User: The target is holo-[acyl-carrier-protein] synthase from Alphaproteobacteria, possibly just one domain, and the binder is a nanobody.

Target sequence: MIIGIGTDMTVTARIEASCQRLGNRFLDRIFTSAEQSESITRGSRRMDFLASRFAAKEAVWKAINADRQAVIALNEIEILPDPSGAPKVTLYGSALNVARAKGLKNWQIDISLSDESGLALAFVVFSAP

Starting nanobody: QVQLQESGGGLVQAGGSLRLSCAASRSIPNLLATNWYRQPPGMQRELVATILNDGDIYYADSVKGRFTISRDRARNTVYLQMNSLKPEDTGVYYCNAVVLRLSSRGFEHYWGQGTQVTVSS

Predicted structure:
């Protein structure tokens, strides 16, 4: 059963500008240390990776928090590649608590990402049996 | 099926203005954004302006203050008003709509055929 869906689109240049202007303050507020470390391995694609995760976090936030009742920080939503390379969502803190409250023990988050031509796109489905 | 048709391109002297239109053949369900891209001669296509379905707007730095994107929902049309045109604005301008496909849980892009803009010095 679908509990919520979320979509987001982020312009990569906006993320790059925030990184240049705010440095570690921006990175630490939005991204986990694991996401930041992974981004460094992407070389020239680092900003595409970060923009992709920003869009993904916003889409996850919208999918689990459609009633807008919870305070959830974006660094509580982590999206990293699993062993196959596919994006895997892990929730912490308030994000995890909200998902458990709405989806009980068997909640699931499925995510589709795309980045091309300066746009980072995310589509999220939040579901439970 | 949704089709996008650009119009309004042409030859204009530097400092002049053009208004591009991107008309959709019908209302686009699950539309996320409509974008204008341009492809300068011999270069890769680049994003120029974006209007999100919720009304938020982005412009590339090279056109900010000179170009304005707007939307007429009743006519299924998005406009790009281009003022103070420069030779560097020369290229083929493409309209792009990004649509969510719930059944495939993916994204679909619709592209127009493009309209040539040539700015002479």
């Amino acid at each position: 059963m679908i509990i919520g869906i979320g979509t987001d689109m982020t312009v990569t240049a906006r993320i790059e500008a925030s990184c240049q202007r705010l440095g570690n303050r921006f990175l630490d507020r939005i991204f986990t240390s694991a996401e930041q470390s992974e981004s460094i391995t992407r070389g020239s694609r680092r900003m595409d990776f970060l923009a992709s995760r920003f869009a993904a976090k916003e889409a996850v936030w919208k999918a689990i928090n459609a009633d807008r009742q919870a305070v959830i920080a974006l660094n509580e939503i982590e999206i990293l590649p699993d062993p196959s390379g596919a994006p895997k969502v892990t929730l912490y803190g308030s994000a995890l608590n909200v998902a458990r409250a709405k989806g009980l023990k068997n909640w699931q988050i499925d995510i589709s990402l795309s980045d091309e031509s300066g746009l980072a796109l995310a589509f999220v489905v939040f579901s439970a049996p | 099926q949704v089709q996008l048709q650009e119009s309004g391109g042409g030859l204009v002297q530097a400092g002049g203005s053009l208004r591009l239109s991107c008309a959709a053949s019908r209302s686009i369900p699950n539309l996320l954004a409509t974008n204008w891209y341009r492809q300068p001669p011999g270069m890769q296509r680049e994003l120029v302006a974006t209007i999100l379905n919720d009304g938020d707007i982005y412009y590339a730095d090279s056109v900010k203050g000179r170009f304005t994107i707007s939307r007429d929902r009743a006519r299924n049309t998005v406009y790009l008003q281009m003022n103070s045109l420069k030779p560097e604005d020369t290229g083929v301008y493409y309209c792009n709509a990004v649509v969510l496909r719930l059944s495939s849980r993916g994204f679909e892009h619709y592209w127009g055929q493009g309209t040539q803009v040539t700015v002479s010095s």

Where is the site?

Expert: It is mostly a face of strands, where the target displays hydrophobic Met9, Val11, Leu119, Leu121, Phe123 and Val125 alongside polar Thr7, Ser112 and Glu116. Its helical Arg14 and loop residue Ser117 also take part. Numbering is sequential along each chain, not an antibody scheme. All structures and binding outcomes here come from computation rather than experiment.

User: Call the best design so far the parent. The first trial combines nanobody edits Leu100Gln and His109Lys. Is the prediction stronger binder, weaker binder or no change?

Expert: A much weaker predicted binder, with no reliable pose. In the parent's CDR3, Leu100 rests against target Thr7 and Phe123, while His109 grazes Glu116 and Leu121. Glutamine may be too polar beside that aromatic ring, but the two edits cannot be separated.

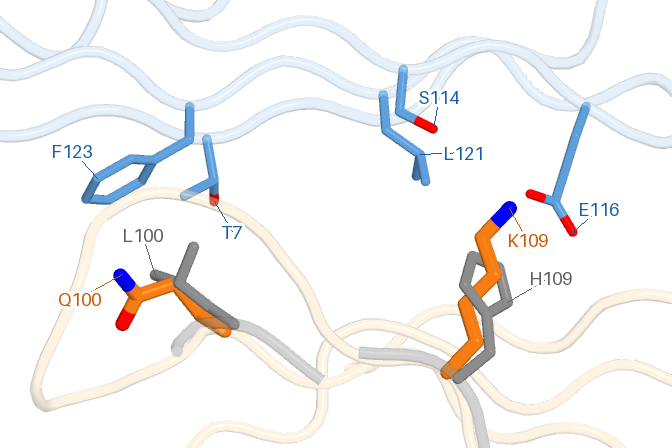
Leu100Gln and His109Lys overlaid on the parent's pose near target Thr7, Glu116, Leu121 and Phe123, with old side chains gray, new ones orange and target residues blue. Each close-up shows one of several predicted models, with close polar atoms joined by dashes; the text goes by what most predictions agree on, which may be fewer bonds.

User: Do Val98Ile and Leu102Ile together favour binding or disfavour it?

Expert: They favour it in the predictions, and both enter the parent. In CDR3, Ile98 keeps valine's contact with target Leu121, while Ile102 only brushes the Phe123 that leucine leans on. The larger Ile98 may fill hydrophobic space better, though neither edit is tested alone.

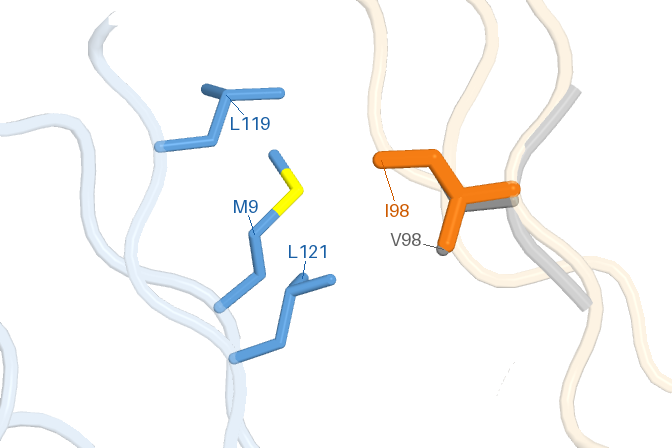
Val98Ile beside target Met9, Leu119 and Leu121.

User: Which way should Leu32Arg shift affinity?

Expert: Sharply downward, the model predicts. Leu32 in CDR1 just reaches target Thr7, and arginine leaves the pose uncertain. A long, charged side chain may be hard to accommodate beside this largely nonpolar face.

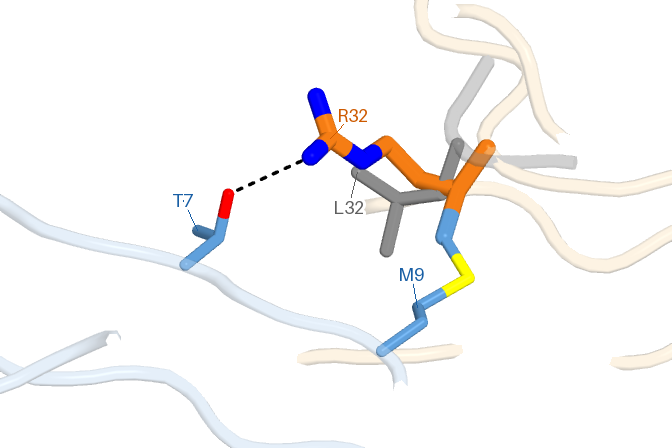
Leu32Arg near target Thr7 and Met9.

User: How would you sort Tyr58Val: stronger, weaker or unchanged?

Expert: Far weaker, as computed, with no convincing placement. Tyr58 in CDR2 lies against target Val11 and Arg14. Valine is hydrophobic too, but probably too short to replace the broad ring.

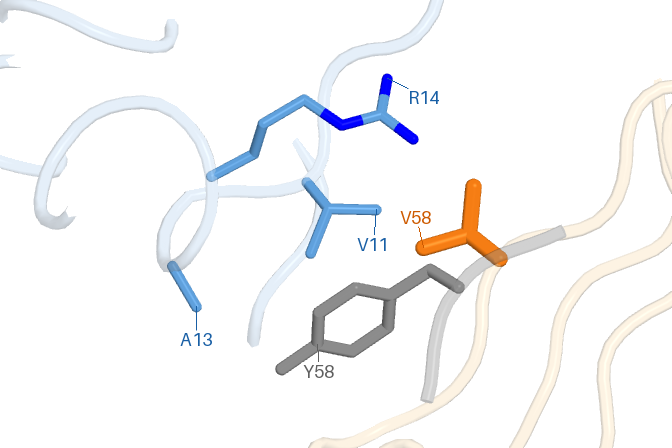
Tyr58Val near target Val11, Ala13 and Arg14.

User: Does Leu100Asn help or hinder binding?

Expert: It is predicted to hinder it severely. Leucine's contacts with target Thr7 and Phe123 give way to an unreliable pose. This edit stands alone, suggesting that a polar amide is a poor substitute against that ring.

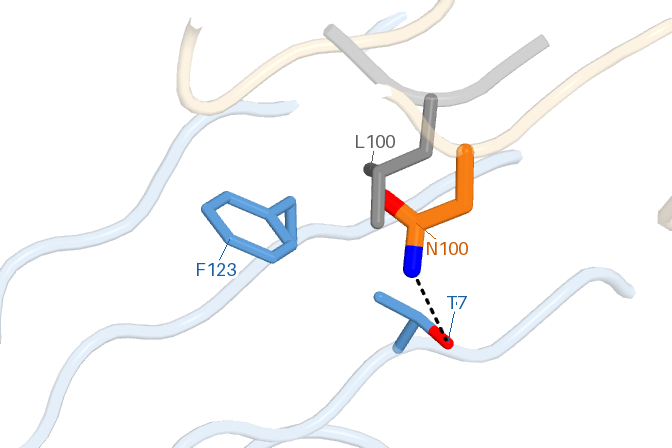
Leu100Asn beside target Thr7 and Phe123.

User: Where does affinity go with Tyr58Glu plus Leu100Ile?

Expert: Steeply down in the prediction, and the pose is unresolved. Glutamate could in principle pair with target Arg14, but it gives up the ring covering Val11. Isoleucine changes the shape facing target Thr7 and Phe123. Either edit could be responsible.

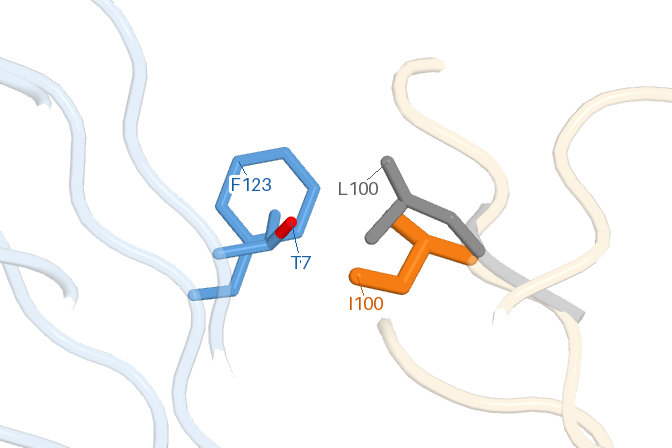
Leu100Ile overlaid on the parent's pose beside target Thr7 and Phe123.

User: Is Leu52Ser stronger, weaker or no different?

Expert: Much weaker in the model, with no dependable pose. Leu52 in CDR2 sits against target Met9, and small, polar serine offers little to replace that packing. This parent may rely on the contact.

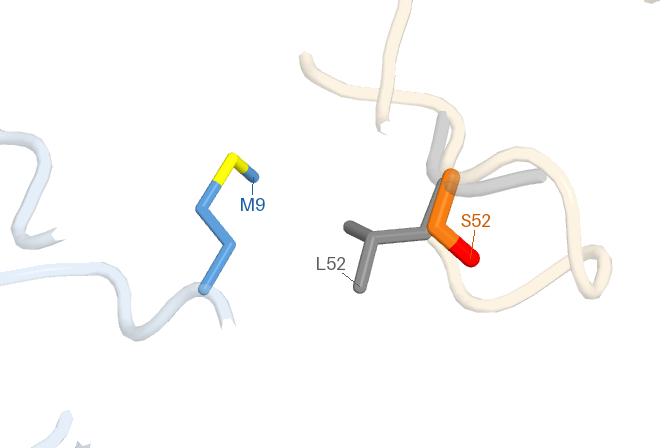
Leu52Ser overlaid on the parent's pose near target Met9.

User: Does Ile102Val favour binding?

Expert: It disfavours predicted binding. Valine actually sits more snugly against target Phe123 than isoleucine does, so the contacts do not explain the loss.

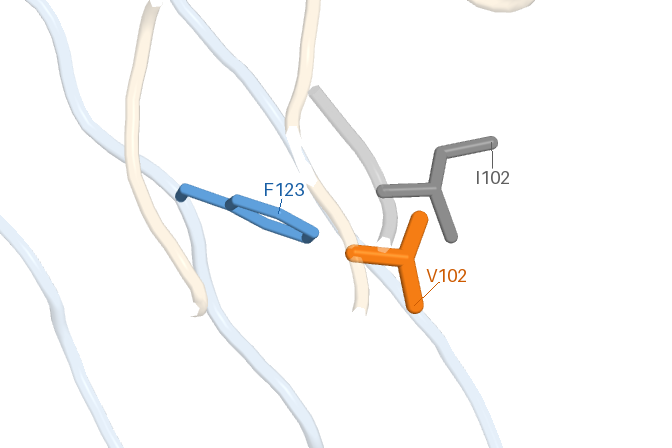
Ile102Val beside target Phe123.

User: Predict the direction for Asn35Glu.

Expert: Downward; affinity likely drops a long way. Asn35 in CDR1 lightly touches target Met9 and Leu119, and glutamate yields no trustworthy pose. Burying a charge beside those nonpolar residues is probably costly.

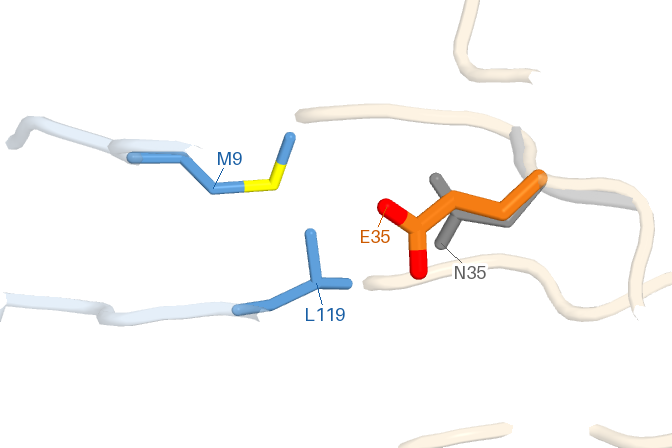
Asn35Glu overlaid on the parent's pose near target Met9 and Leu119.

User: Which bin takes Asn35Trp with Leu52Val?

Expert: Weaker binder, by a wide predicted margin, and the placement is uncertain. Tryptophan may crowd the space by target Met9 and Leu119, while valine shortens another side chain facing Met9. Their effects cannot be told apart.

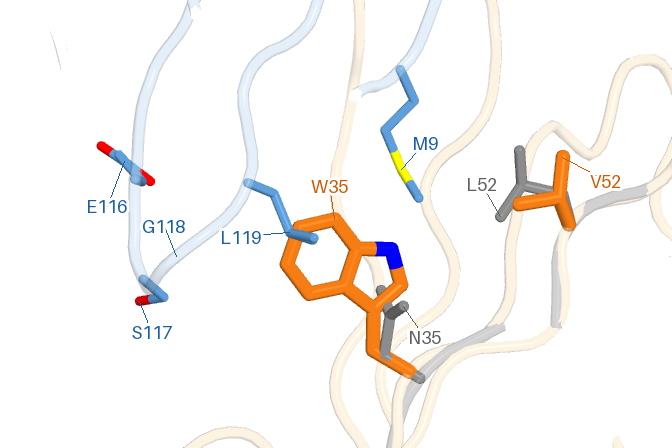
Asn35Trp and Leu52Val overlaid on the parent's pose near target Met9, Ser117 and Leu119.

User: Do Gly106Ser and His109Met work for or against binding?

Expert: For it, by prediction, and both CDR3 edits join the parent. Ser106, like glycine, only skims target Phe123. Where histidine grazes target Leu121, Met109 settles against Glu116, and the nanobody's Ile98 also reaches Leu119. Flexible methionine may improve the fit, but neither edit earns the credit alone.

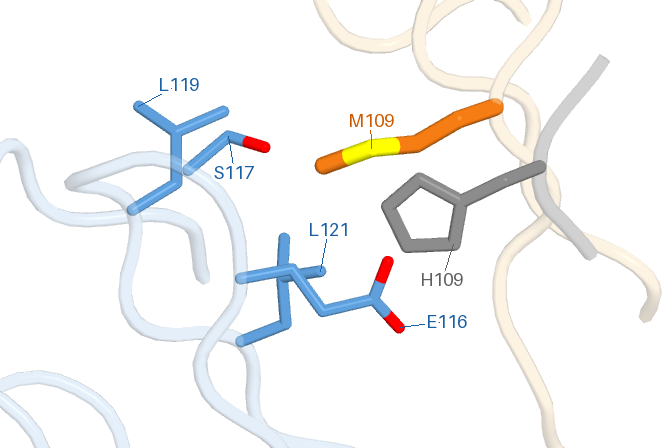
His109Met among target Glu116, Ser117, Leu119 and Leu121.

User: Which direction does Ser106Tyr take affinity?

Expert: Downward; affinity likely drops. Tyrosine has the same marginal contact with target Phe123 as serine. The added ring finds no new partner, though that does not explain the decline.

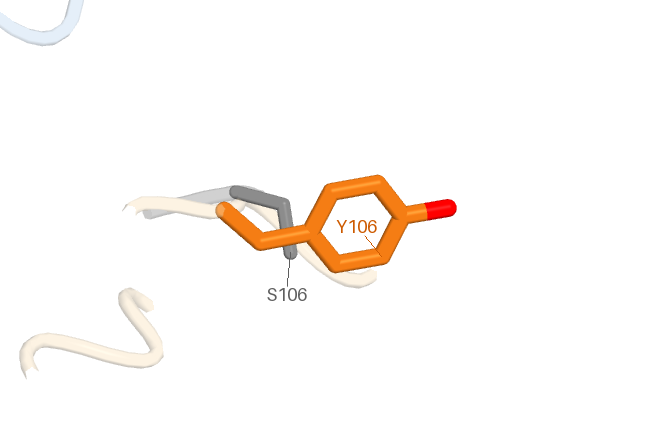
Ser106Tyr, with no target residue close enough to be drawn.

User: Stronger, weaker or unchanged for Arg105Met?

Expert: Essentially no predicted change, so the parent keeps arginine. Both side chains at this CDR3 position lie on target Phe123 and Val125. Methionine also meets Asp110, Ile111 and Ser112, with a backbone hydrogen bond to Ser112. The nanobody's Leu32 and Ile102 close onto target Met9 and Phe123, respectively. The extra contacts bring no evident advantage, but the charge seems dispensable.

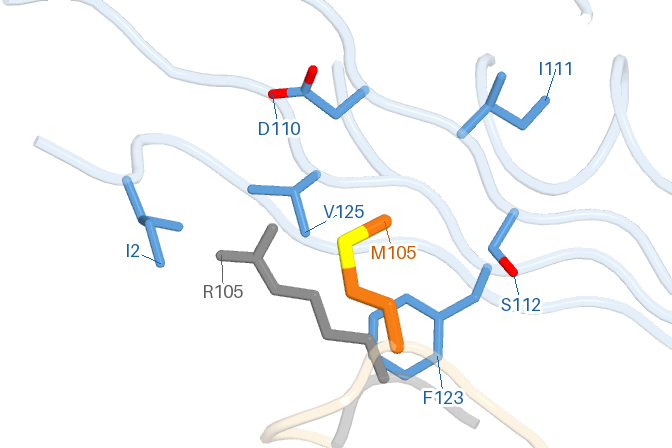
Arg105Met near target Asp110, Ser112, Phe123 and Val125.

User: Does Arg105Thr favour binding or disfavour it?

Expert: It strongly disfavours it in the model. Threonine retains target Phe123 and Val125 and makes a backbone hydrogen bond to Ser112. Elsewhere, the nanobody's Leu47, Thr50 and Ile102 gain packing, while Ile98 loses target Leu119. These contacts hardly explain so large a drop, but the comparison with arginine and methionine suggests that a long, flexible side chain matters.

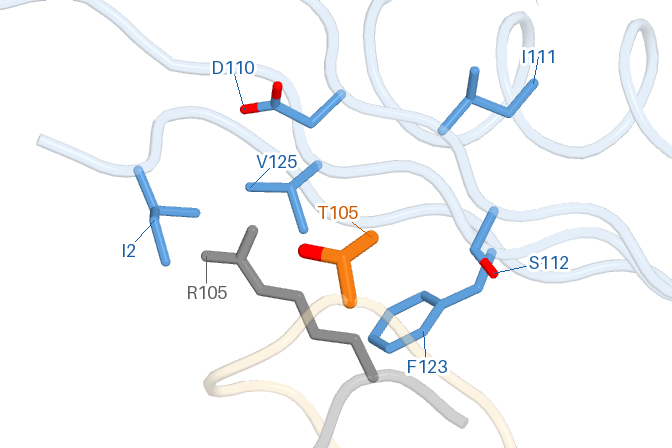
Arg105Thr near target Asp110, Ser112, Phe123 and Val125.

User: On the current parent, which way does Leu52Ser move affinity?

Expert: Upward; affinity likely rises, and serine is carried forward. Leucine's packing on target Met9 disappears, serine finds no steady partner, and the nanobody's Ile98 loses target Leu119, so contacts do not account for the gain. The same edit fares very badly before Gly106Ser and His109Met arrive, suggesting that its effect depends on the background.

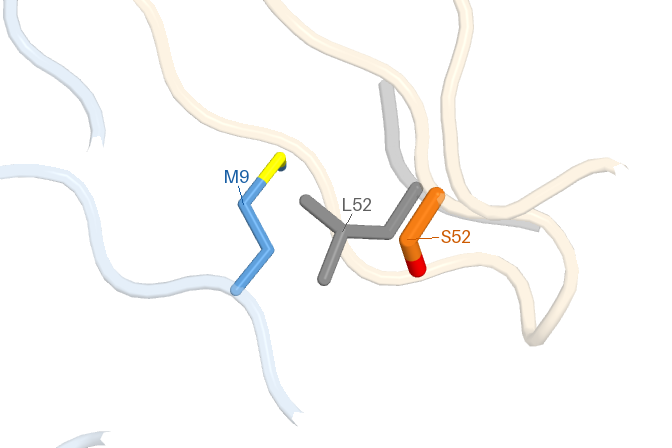
Leu52Ser near target Met9.

User: How does Leu32Tyr sort: stronger, weaker or no change?

Expert: A stronger predicted binder, which becomes the parent. Leucine only brushes target Thr7, Met9 and Leu121. Tyrosine lies along Thr7, Asp8 and Met9, hydrogen bonding to Thr7 and to the backbone of Thr7 and Asp8. The nanobody's Phe107 also gains target Thr7, and its Trp111 gains Ser117. An uncharged ring with a hydroxyl seems to suit this strand, offering packing and polar bonds where arginine fares poorly.

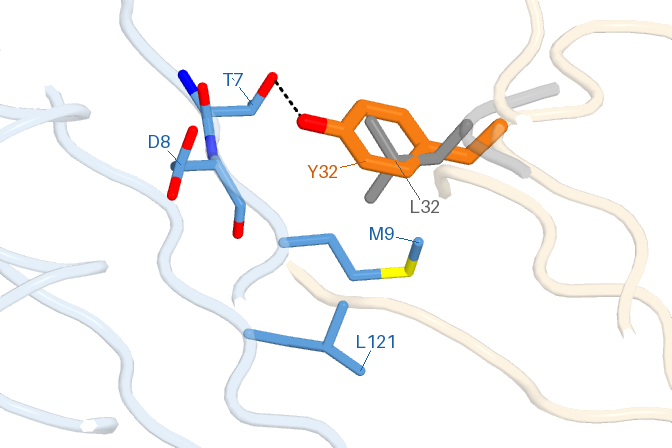
Leu32Tyr beside target Thr7, Asp8, Met9 and Leu121.

User: Does Ile102Val favour binding on this parent?

Expert: It neither favours nor disfavours predicted binding, it seems, so isoleucine stays. Both residues only graze target Phe123. The earlier penalty does not recur, again pointing to the background.

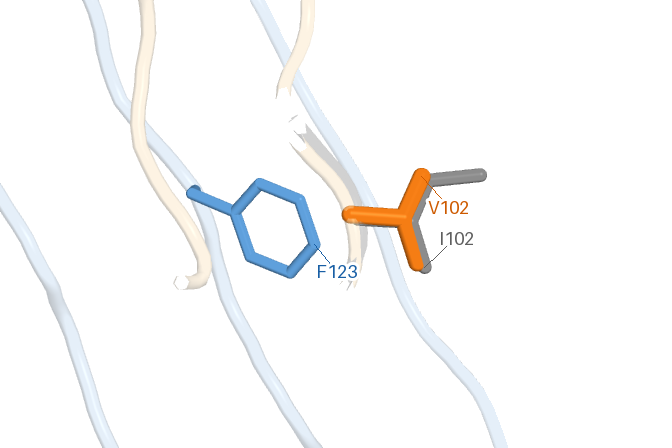
Ile102Val near target Phe123.

User: Which design is best overall?

Expert: The one carrying Leu32Tyr, Leu52Ser, Val98Ile, Leu102Ile, Gly106Ser and His109Met. It is predicted to bind far better than the start, with a confidently modelled interface.

Final nanobody: QVQLQESGGGLVQAGGSLRLSCAASRSIPNLYATNWYRQPPGMQRELVATISNDGDIYYADSVKGRFTISRDRARNTVYLQMNSLKPEDTGVYYCNAIVLRISSRSFEMYWGQGTQVTVSS

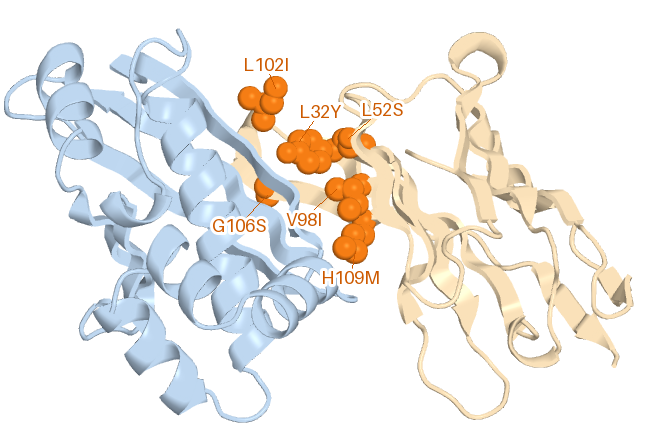
The final complex, with the target pale blue, the binder pale orange and side chains that differ from the start as orange spheres.

User: What does this target want from a binder?

Expert: The predictions favour hydrophobic cover for its strands, with well-placed polar bonds. On the nanobody, that means Tyr32 along target Thr7 to Met9, Tyr58 over Val11 and Arg14, Leu100 against Thr7 and Phe123, and a long arginine or methionine at 105 over Phe123 and Val125. Ile98 and Phe107 cover target Leu121, and Met109 meets Glu116, though their individual contributions are untested. The nanobody's Asp56 keeps a salt bridge to target Arg14, and its framework Tyr37 hydrogen bonds to the backbone of Ser117.

They argue against Arg32, Glu35, Val58, polar amides at 100, Thr105 and Tyr106 on the nanobody. Its positions 52 and 102 appear to depend on context, so edits there need judging afresh on each parent.